The target was the anti-anti-sigma factor from Thiothrix eikelboomii: MSITENSIRISRQADHTVITLQGVLDQELSSNLVPLVSKVAPPIIFDLRQVSYVTAAGSRVILGYYQSFGVKPILRYANQNIIELLDLTGTLNYVSLAEDEPITTAN

The starting binder was an antibody Fv, numbered sequentially along each chain: VH: EVQLQESGAELMKPGASVKISCKATGYTNTFYFMEWIKQRPGHSLEWIGEILLSTSETYYNEKVKGKVTFTADASSNTAYMQLSSLTSEDSAVYYCARWDFEFDYWGQGTTLTVSS VL: DIELTQSPATLSVTPGDSVSLSCRASQSVHKILHWYQQKSHESPRLLIKYASTLASGIPSRFSGSGSGTDFTLSINSVETEDFGVYFCQQFYSMRTTFGGGTKLDIK

In silico complex, binder last:
């Protein structure tokens, strides 16, 4: 059995910020994420390509961003399990789902 | 309880450099931005920039380009701001601050006086 | 930069008066605007976060309203401890800015 290491990376651009997450957005990763994103101006993008699962704690951080800033965070590459949890917790209504960055169309 | 403790007041000559510290206590997480704010006597607050404690990644107000350098020591939860080529325009109170969704934390301020 | 214009610059009142302080942004900041109080020789104190949410430990006589470009801080029945300078702050853009302040003086 292998365990994926949790990580947070931030890339601040002139007109948006990307938060790249890896592992499981659980209570521990969420507690590190809260102070990081509390003052990050929208638009904010959570890149979830390398996230296998989000717990209720993670869902609350994402919802909390919307509640504080009044602007929906953008989720990229959320897998089906993540989408289902966000729906169950009512958070899905307060995010925007996206697969690509607006300026990148090639690969 | 989180507290931000800044280094003491500084009296400096023009052309010198100074390094101001801000230590966070009551908090062990380093995944946050430390903000730096300038306030000249009788003036409003001016944002200087920020540093991410965990990575030392920095973001500066363009108006201070070349004047200010941020560094951090994540192991001691301490941020530093260095001001170079001091002039009388640099005389001010300098605050460090940290914000999250629920709370704001401000240092007590470091008074810098630049006089010949 | 997003410019914040506060008015009036100075407001002289008697304890018990109710007052409103204005902050106007040069472009929309949505609800991403804080209000601070600063007394002489002290650090700023957060009063209102995200335009209208009362900060923890702040008396209910303080309230905030507005979104977009026009914001108001209201103090219902000013007390002697309320005299000082009031600043608004936006961090909708990455480069946070502050208003010039409104000084609240005793008449």
């Amino acid at each position: 059995m292998s365990i994926t290491e949790n990580s947070i990376r931030i890339s601040r651009q002139a007109d948006h910020t990307v938060i790249t997450l890896q592992g499981v957005l659980d209570q521990e990763l969420s507690s590190n994420l809260v102070p990081l994103v509390s003052k990050v101006a929208p638009p904010i993008i959570f890149d979830l390509r390398q996230v296998s699962y989000v717990t209720a704690a993670g869902s609350r951080v994402i919802l909390g961003y919307y509640q504080s800033f009044g602007v929906k965070p953008i989720l990229r590459y959320a897998n089906q399990n993540i989408i289902e949890l966000l729906d169950l917790t009512g958070t899905l209504n307060y995010v925007s789902l996206a697969e690509d960055e607006p300026i990148t169309t090639a690969n | 309880e989180v507290q931000l403790q800044e280094s003491g007041a500084e009296l400096m000559k023009p052309g010198a450099s100074v390094k101001i510290s801000c230590k966070a206590t009551g908090y062990t997480n380093t995944f946050y931005f430390m903000e730096w704010i300038k306030q000249r006597p009788g003036h409003s607050l001016e944002w200087i920039g920020e540093i991410l404690l965990s990575t030392s990644e920095t973001y500066y107000n363009e108006k201070v380009k070349g004047k200010v350098t941020f560094t951090a020591d994540a192991s001691s939860n301490t941020a530093y701001m260095q001001l170079s080529s001091l002039t009388s325009e640099d005389s001010a109170v300098y605050y460090c601050a940290r914000w999250d969704f629920e709370f704001d934390y401000w240092g007590q301020g470091t008074t810098l006086t630049v006089s010949s | 930069d997003i410019e914040l214009t506060q008015s009036p610059a100075t407001l002289s009142v008697t304890p018990g008066d109710s007052v409103s302080l204005s902050c106007r942004a040069s472009q929309s900041v949505h609800k991403i605007l804080h209000w601070y109080q600063q007394k002489s020789h002290e650090s700023p104190r957060l009063l209102i976060k995200y335009a209208s949410t009362l900060a923890s430990g702040i008396p209910s006589r303080f309230s905030g309203s507005g979104s977009g470009t026009d914001f108001t801080l209201s103090i219902n029945s000013v007390e002697t401890e309320d005299f000082g300078v009031y600043f608004c702050q936006q961090f909708y853009s990455m480069r946070t800015t502050f208003g010039g302040g409104t000084k609240l003086d005793i008449k």

All structures and binding changes here came from a computational model, not from measurement.

## Variant 1: Three aromatics and a glutamate

Were the binder to take on heavy E57I, Y59V and F101L with light Y92F, the predicted result would be a large loss of binding. Heavy Phe101 had nestled among target helix residues, including Val34, Val37 and Tyr65. Leucine may have filled that space poorly, but with no reliable pose, the cause stayed open.

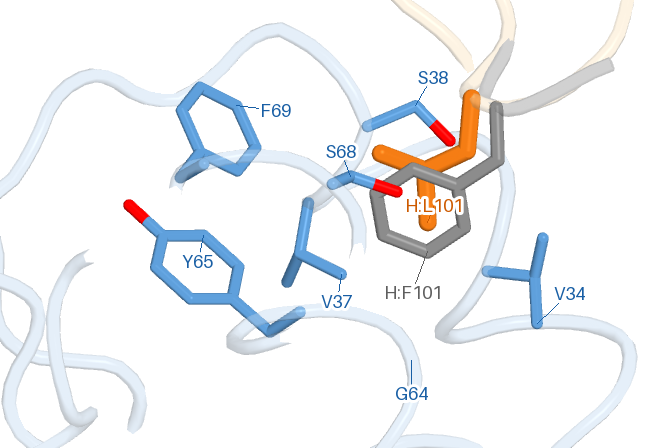
Heavy F101L overlaid on the earlier pose, with the old side chain gray, the new one orange, and target residues including Val34 and Tyr65 blue. These views use one predicted model apiece and draw its polar contacts as dashes; the text goes by what most predictions agree on, which may be fewer bonds.

## Variant 2: Mostly the light chain

Here's the takeaway for heavy N29S with light H30G, I32L and M94R: predicted binding deteriorated sharply. Light Met94 had rested against target Arg12, so arginine there may have brought two positive charges together. The model could not place the variant with confidence, leaving that a guess.

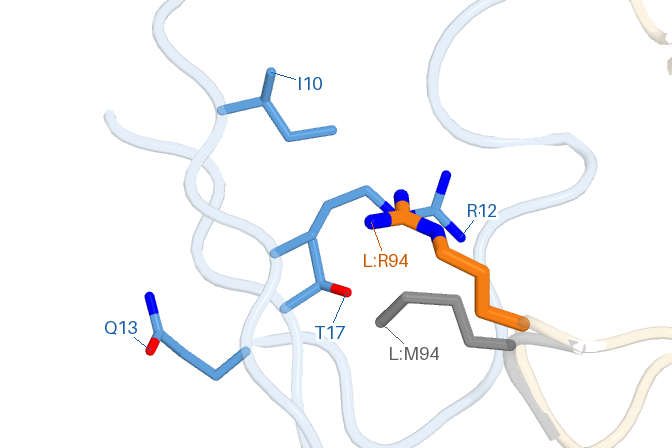
Light M94R overlaid on the earlier pose, near target Ile10, Arg12 and Gln13.

## Variant 3: Two edits per chain

This variant tried heavy N29S and F31G with light H30R and M94N; binding dropped steeply, per the model. Heavy Asn29 had hydrogen-bonded to the backbone of target Ser31, and heavy Phe31 had leaned on target Asn32. Shrinking both could have loosened that patch, though no dependable structure emerged.

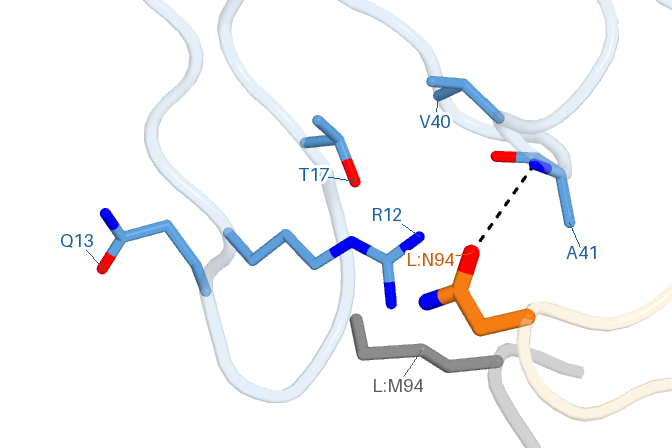
Light M94N beside target Arg12, Val40 and Ala41.

## Variant 4: Light position 91

Per the model, binding after light F91W moved downward relative to the incumbent, still the starting design. Phenylalanine had touched target Phe69, whereas tryptophan lay against target Ser38 and Lys39. Trading an aromatic partner for polar neighbors probably suited the larger ring poorly.

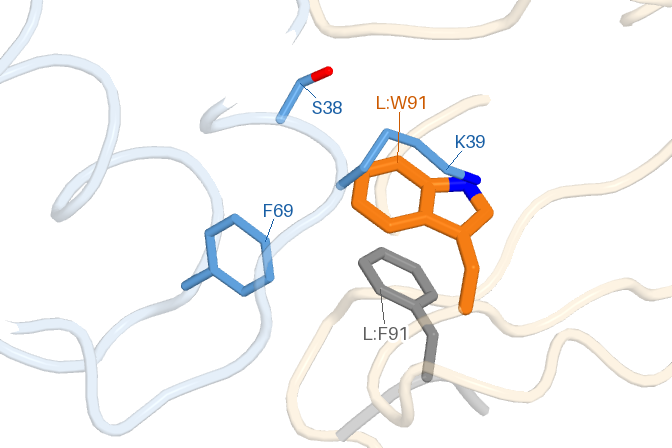
Light F91W with target Ser38, Lys39 and Phe69.

## Variant 5: Edits in three loops

With heavy S56G and W99F plus light F91Y and M94L, the predicted result was a loss of binding. Heavy Phe99 still met target Lys39 and added a backbone hydrogen bond to target Ser38, while light Leu94 stayed against target Arg12. Light Tyr91, like tryptophan before it, left target Phe69, making it a plausible culprit.

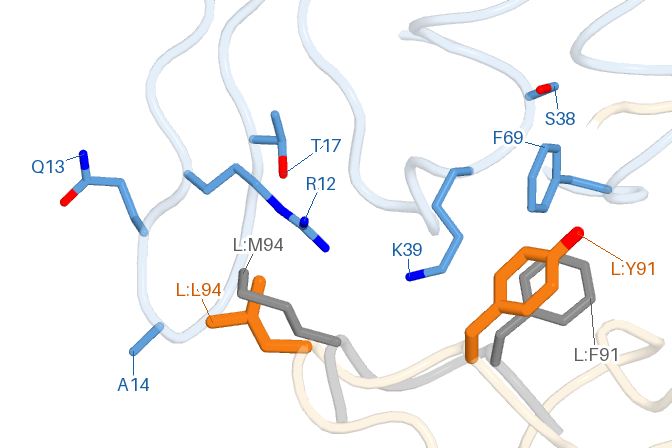
Light F91Y and M94L with target residues including Arg12, Lys39 and Phe69.

## Variant 6: A ring and a charge

The takeaway for heavy N29F and F103D: predicted binding deteriorated badly. Phenylalanine could not reproduce heavy Asn29's side-chain hydrogen bond. Heavy Phe103 had made no lasting target contact, so a charge there might have disturbed the antibody's own packing. No trustworthy pose was available to check either idea.

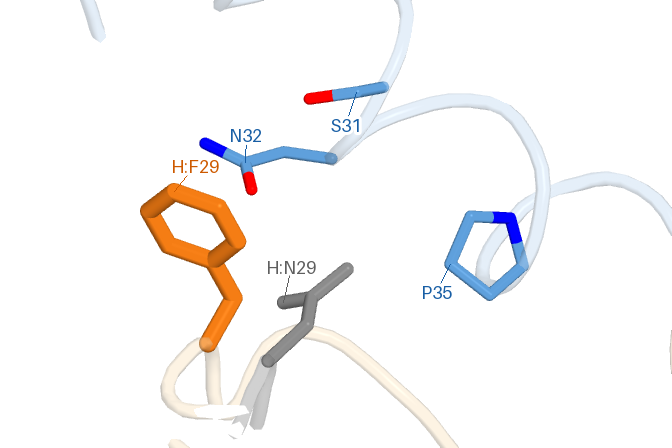
Heavy N29F near target Ser31, Asn32 and Pro35.

## Variant 7: Growing and shrinking side chains

Next came heavy E57K and F101W with light I32G and F91G; binding dropped, per the model. Heavy Trp101 kept most of the old ring's neighbors but lost target Phe69 and a backbone hydrogen bond to target Ser38. Both light glycines also gave up packing against target Phe69, so uncovering that ring may explain the decline.

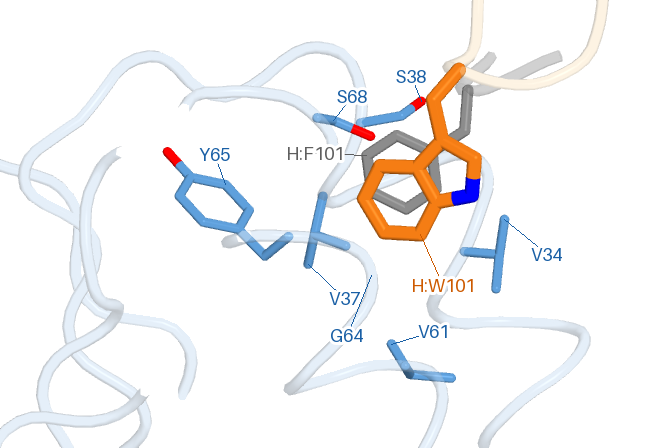
Heavy F101W among target Val34, Val37, Val61 and Tyr65.

## Variant 8: Four polar side chains

Per the model, binding after heavy N29D and D100G with light Y50F and S93L moved far below the incumbent's. Light Tyr50 had sat against target Ser68 and Phe69, and heavy Asp100 had grazed target Pro35 and Ser38. Glycine might have slackened the loop carrying heavy Phe101, but the pose was too uncertain to tell.

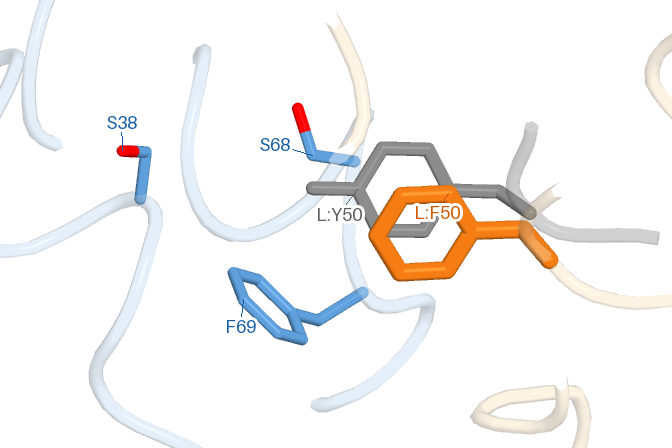
Light Y50F with target Ser38, Ser68 and Phe69.

## Variant 9: Light position 92

Were the binder to take on light Y92G, the predicted result would be improved binding. Tyrosine had pressed on target Pro42, which glycine only brushed. However, light His30 now met target Val71, light Lys31 hydrogen-bonded to the backbone of target Gln67, and light Thr96 bonded to target Lys39. Removing the ring perhaps let the light loops settle differently. This became the incumbent.

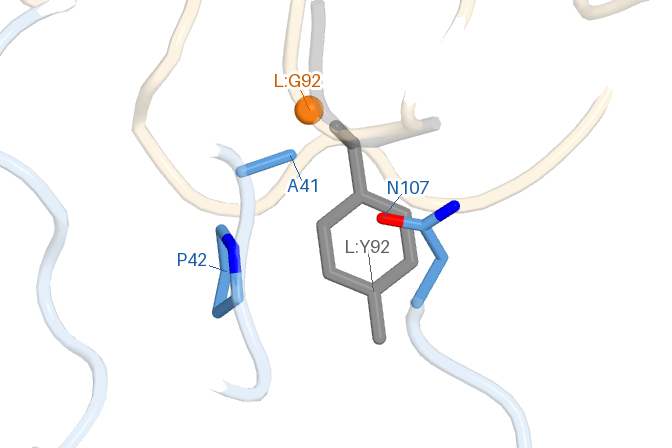
Light Y92G near target Ala41 and Pro42.

## Variant 10: Light position 30

Here's the takeaway for light H30N: predicted binding deteriorated. Histidine had rested on target Val71, while asparagine found no stable partner, and the bond from light Thr96 to target Lys39 disappeared. A small polar amide probably covered this nonpolar spot less well than a ring.

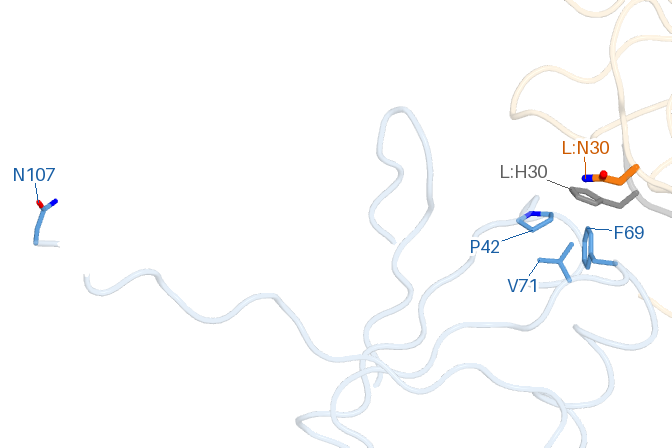
Light H30N with target Pro42, Phe69 and Val71.

## Variant 11: The first loop of each chain

This variant tried heavy F31W with light I32V; binding rose, per the model. Heavy Trp31 kept the backbone hydrogen bond to target Leu36 and added packing against target Ile8 and Leu36, nonpolar partners suited to a broad ring. Light Val32 released target Pro42 but held target Phe69. Both edits entered the incumbent, their separate contributions unknown.

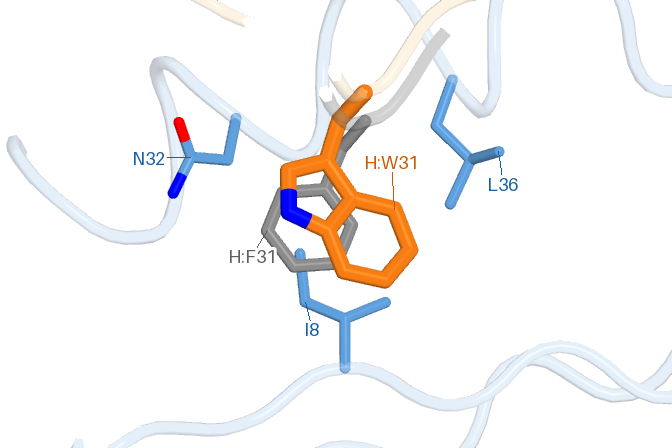
Heavy F31W with target Ile8, Asn32 and Leu36.

## Variant 12: Revisiting light position 92

Per the model, binding after light G92Y moved downward relative to the incumbent. The restored tyrosine regained target Pro42, and the heavy chain added contacts, while light Lys31 lost target Gly70. Those changes did not readily explain the decline, but it agreed with variant 9. Glycine stayed.

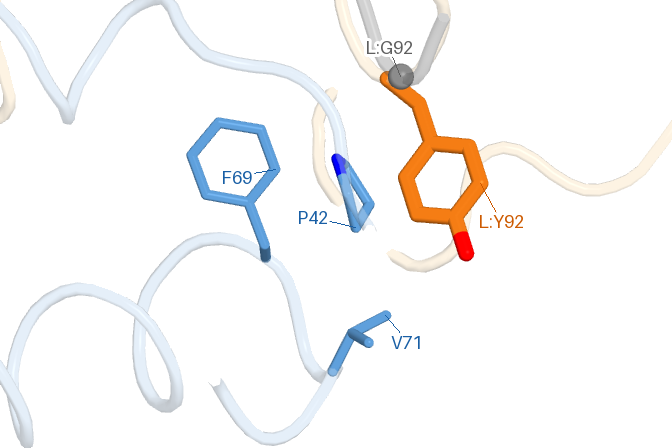
Light G92Y beside target Pro42, Phe69 and Val71.

## Variant 13: Heavy position 101

With heavy F101E, the predicted result was a large loss of binding. Phenylalanine had contacted target Val34, Val37, Ser38, Tyr65, Ser68 and Phe69; glutamate retained only Val34. This largely nonpolar pocket likely offered little compensation for stripping water from a charged side chain.

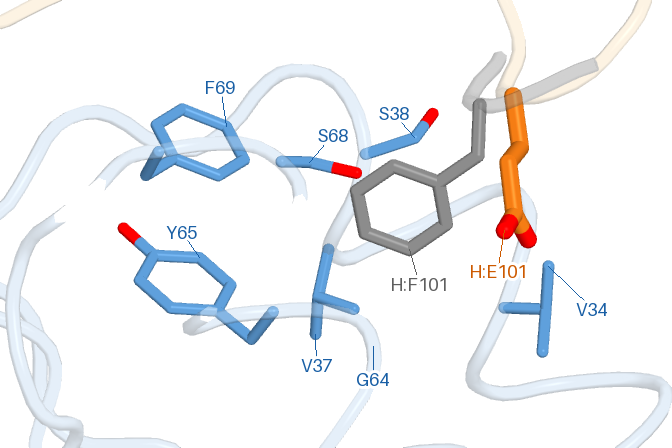
Heavy F101E with target residues including Val34, Val37, Tyr65 and Phe69.

## Variant 14: Light position 31

The takeaway for light K31L: predicted binding held about steady. Leucine lost the hydrogen bond to target Gln67 but preserved the backbone bond to target Phe69 and the packing against target Phe69 and Gly70. Lysine's charged tip apparently added little. The incumbent stood.

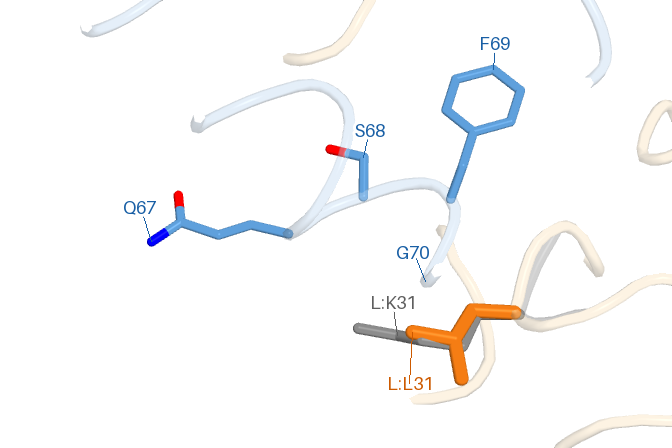
Light K31L alongside target Gln67, Phe69 and Gly70.

## Variant 15: Across both chains

Per the model, binding after heavy Y59L and F101W with light G92Y and M94N moved upward, and all four edits were kept. Heavy Trp101 left target Phe69 but reached target Val61 and Gly64, while light Tyr92 covered target Pro42 and Phe69. Light Asn94 exchanged methionine's contact with target His16 for hydrogen bonds to target Arg12 and the Ala41 backbone. Heavy Leu59, like the tyrosine, only skimmed target Arg12.

Three of these edits had appeared in losing variants, so context evidently mattered. Perhaps tryptophan worked here because the light chain covered target Phe69, unlike in variant 7, but no single edit could claim the gain.

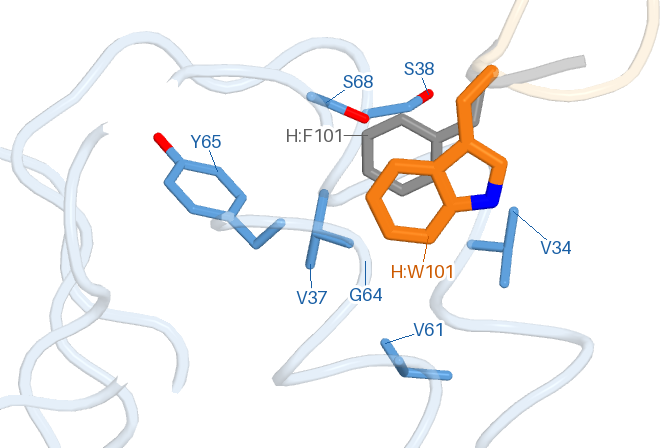
Heavy F101W among target Val37, Val61, Gly64 and Tyr65.

## What the predictions favored

Variant 15 was the best overall, with predicted binding far better than the start's. It carried heavy F31W, Y59L and F101W plus light I32V and M94N, with light Tyr92 restored.

Its sequence was: VH: EVQLQESGAELMKPGASVKISCKATGYTNTWYFMEWIKQRPGHSLEWIGEILLSTSETLYNEKVKGKVTFTADASSNTAYMQLSSLTSEDSAVYYCARWDWEFDYWGQGTTLTVSS VL: DIELTQSPATLSVTPGDSVSLSCRASQSVHKVLHWYQQKSHESPRLLIKYASTLASGIPSRFSGSGSGTDFTLSINSVETEDFGVYFCQQFYSNRTTFGGGTKLDIK

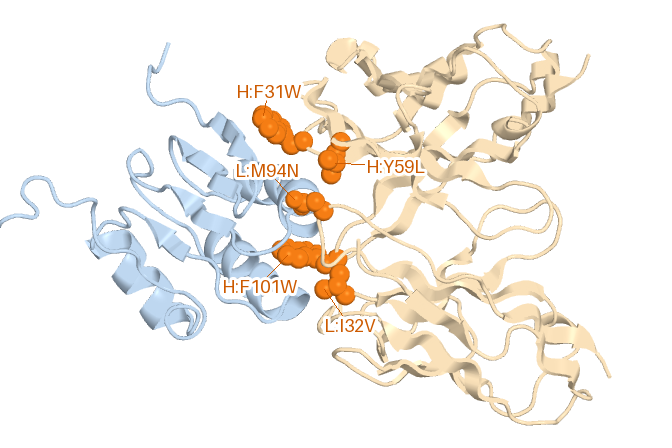
The final complex, with the target pale blue, the binder pale orange, and side chains changed from the start as orange spheres.

The predictions favored a large aromatic at heavy 101, between the target helices bearing Val37 and Tyr65, and another at heavy 31, against target Ile8 and Leu36. They also favored covering target Phe69 with rings and nonpolar side chains, ultimately light His30, Val32 and Tyr92. The target's positive Arg12 and Lys39 took acidic or polar partners in heavy Glu35, heavy Glu50 and light Asn94, with heavy Phe33 and Trp99 packed alongside.

The model argued against negative charge at heavy 101, asparagine at light 30, and replacing light Phe91. Every variant that changed heavy Asn29 also fared badly, though always with other edits present. Light 31 tolerated leucine, and light 92 depended on its company: glycine won the direct comparisons, yet tyrosine belonged to the best predicted combination.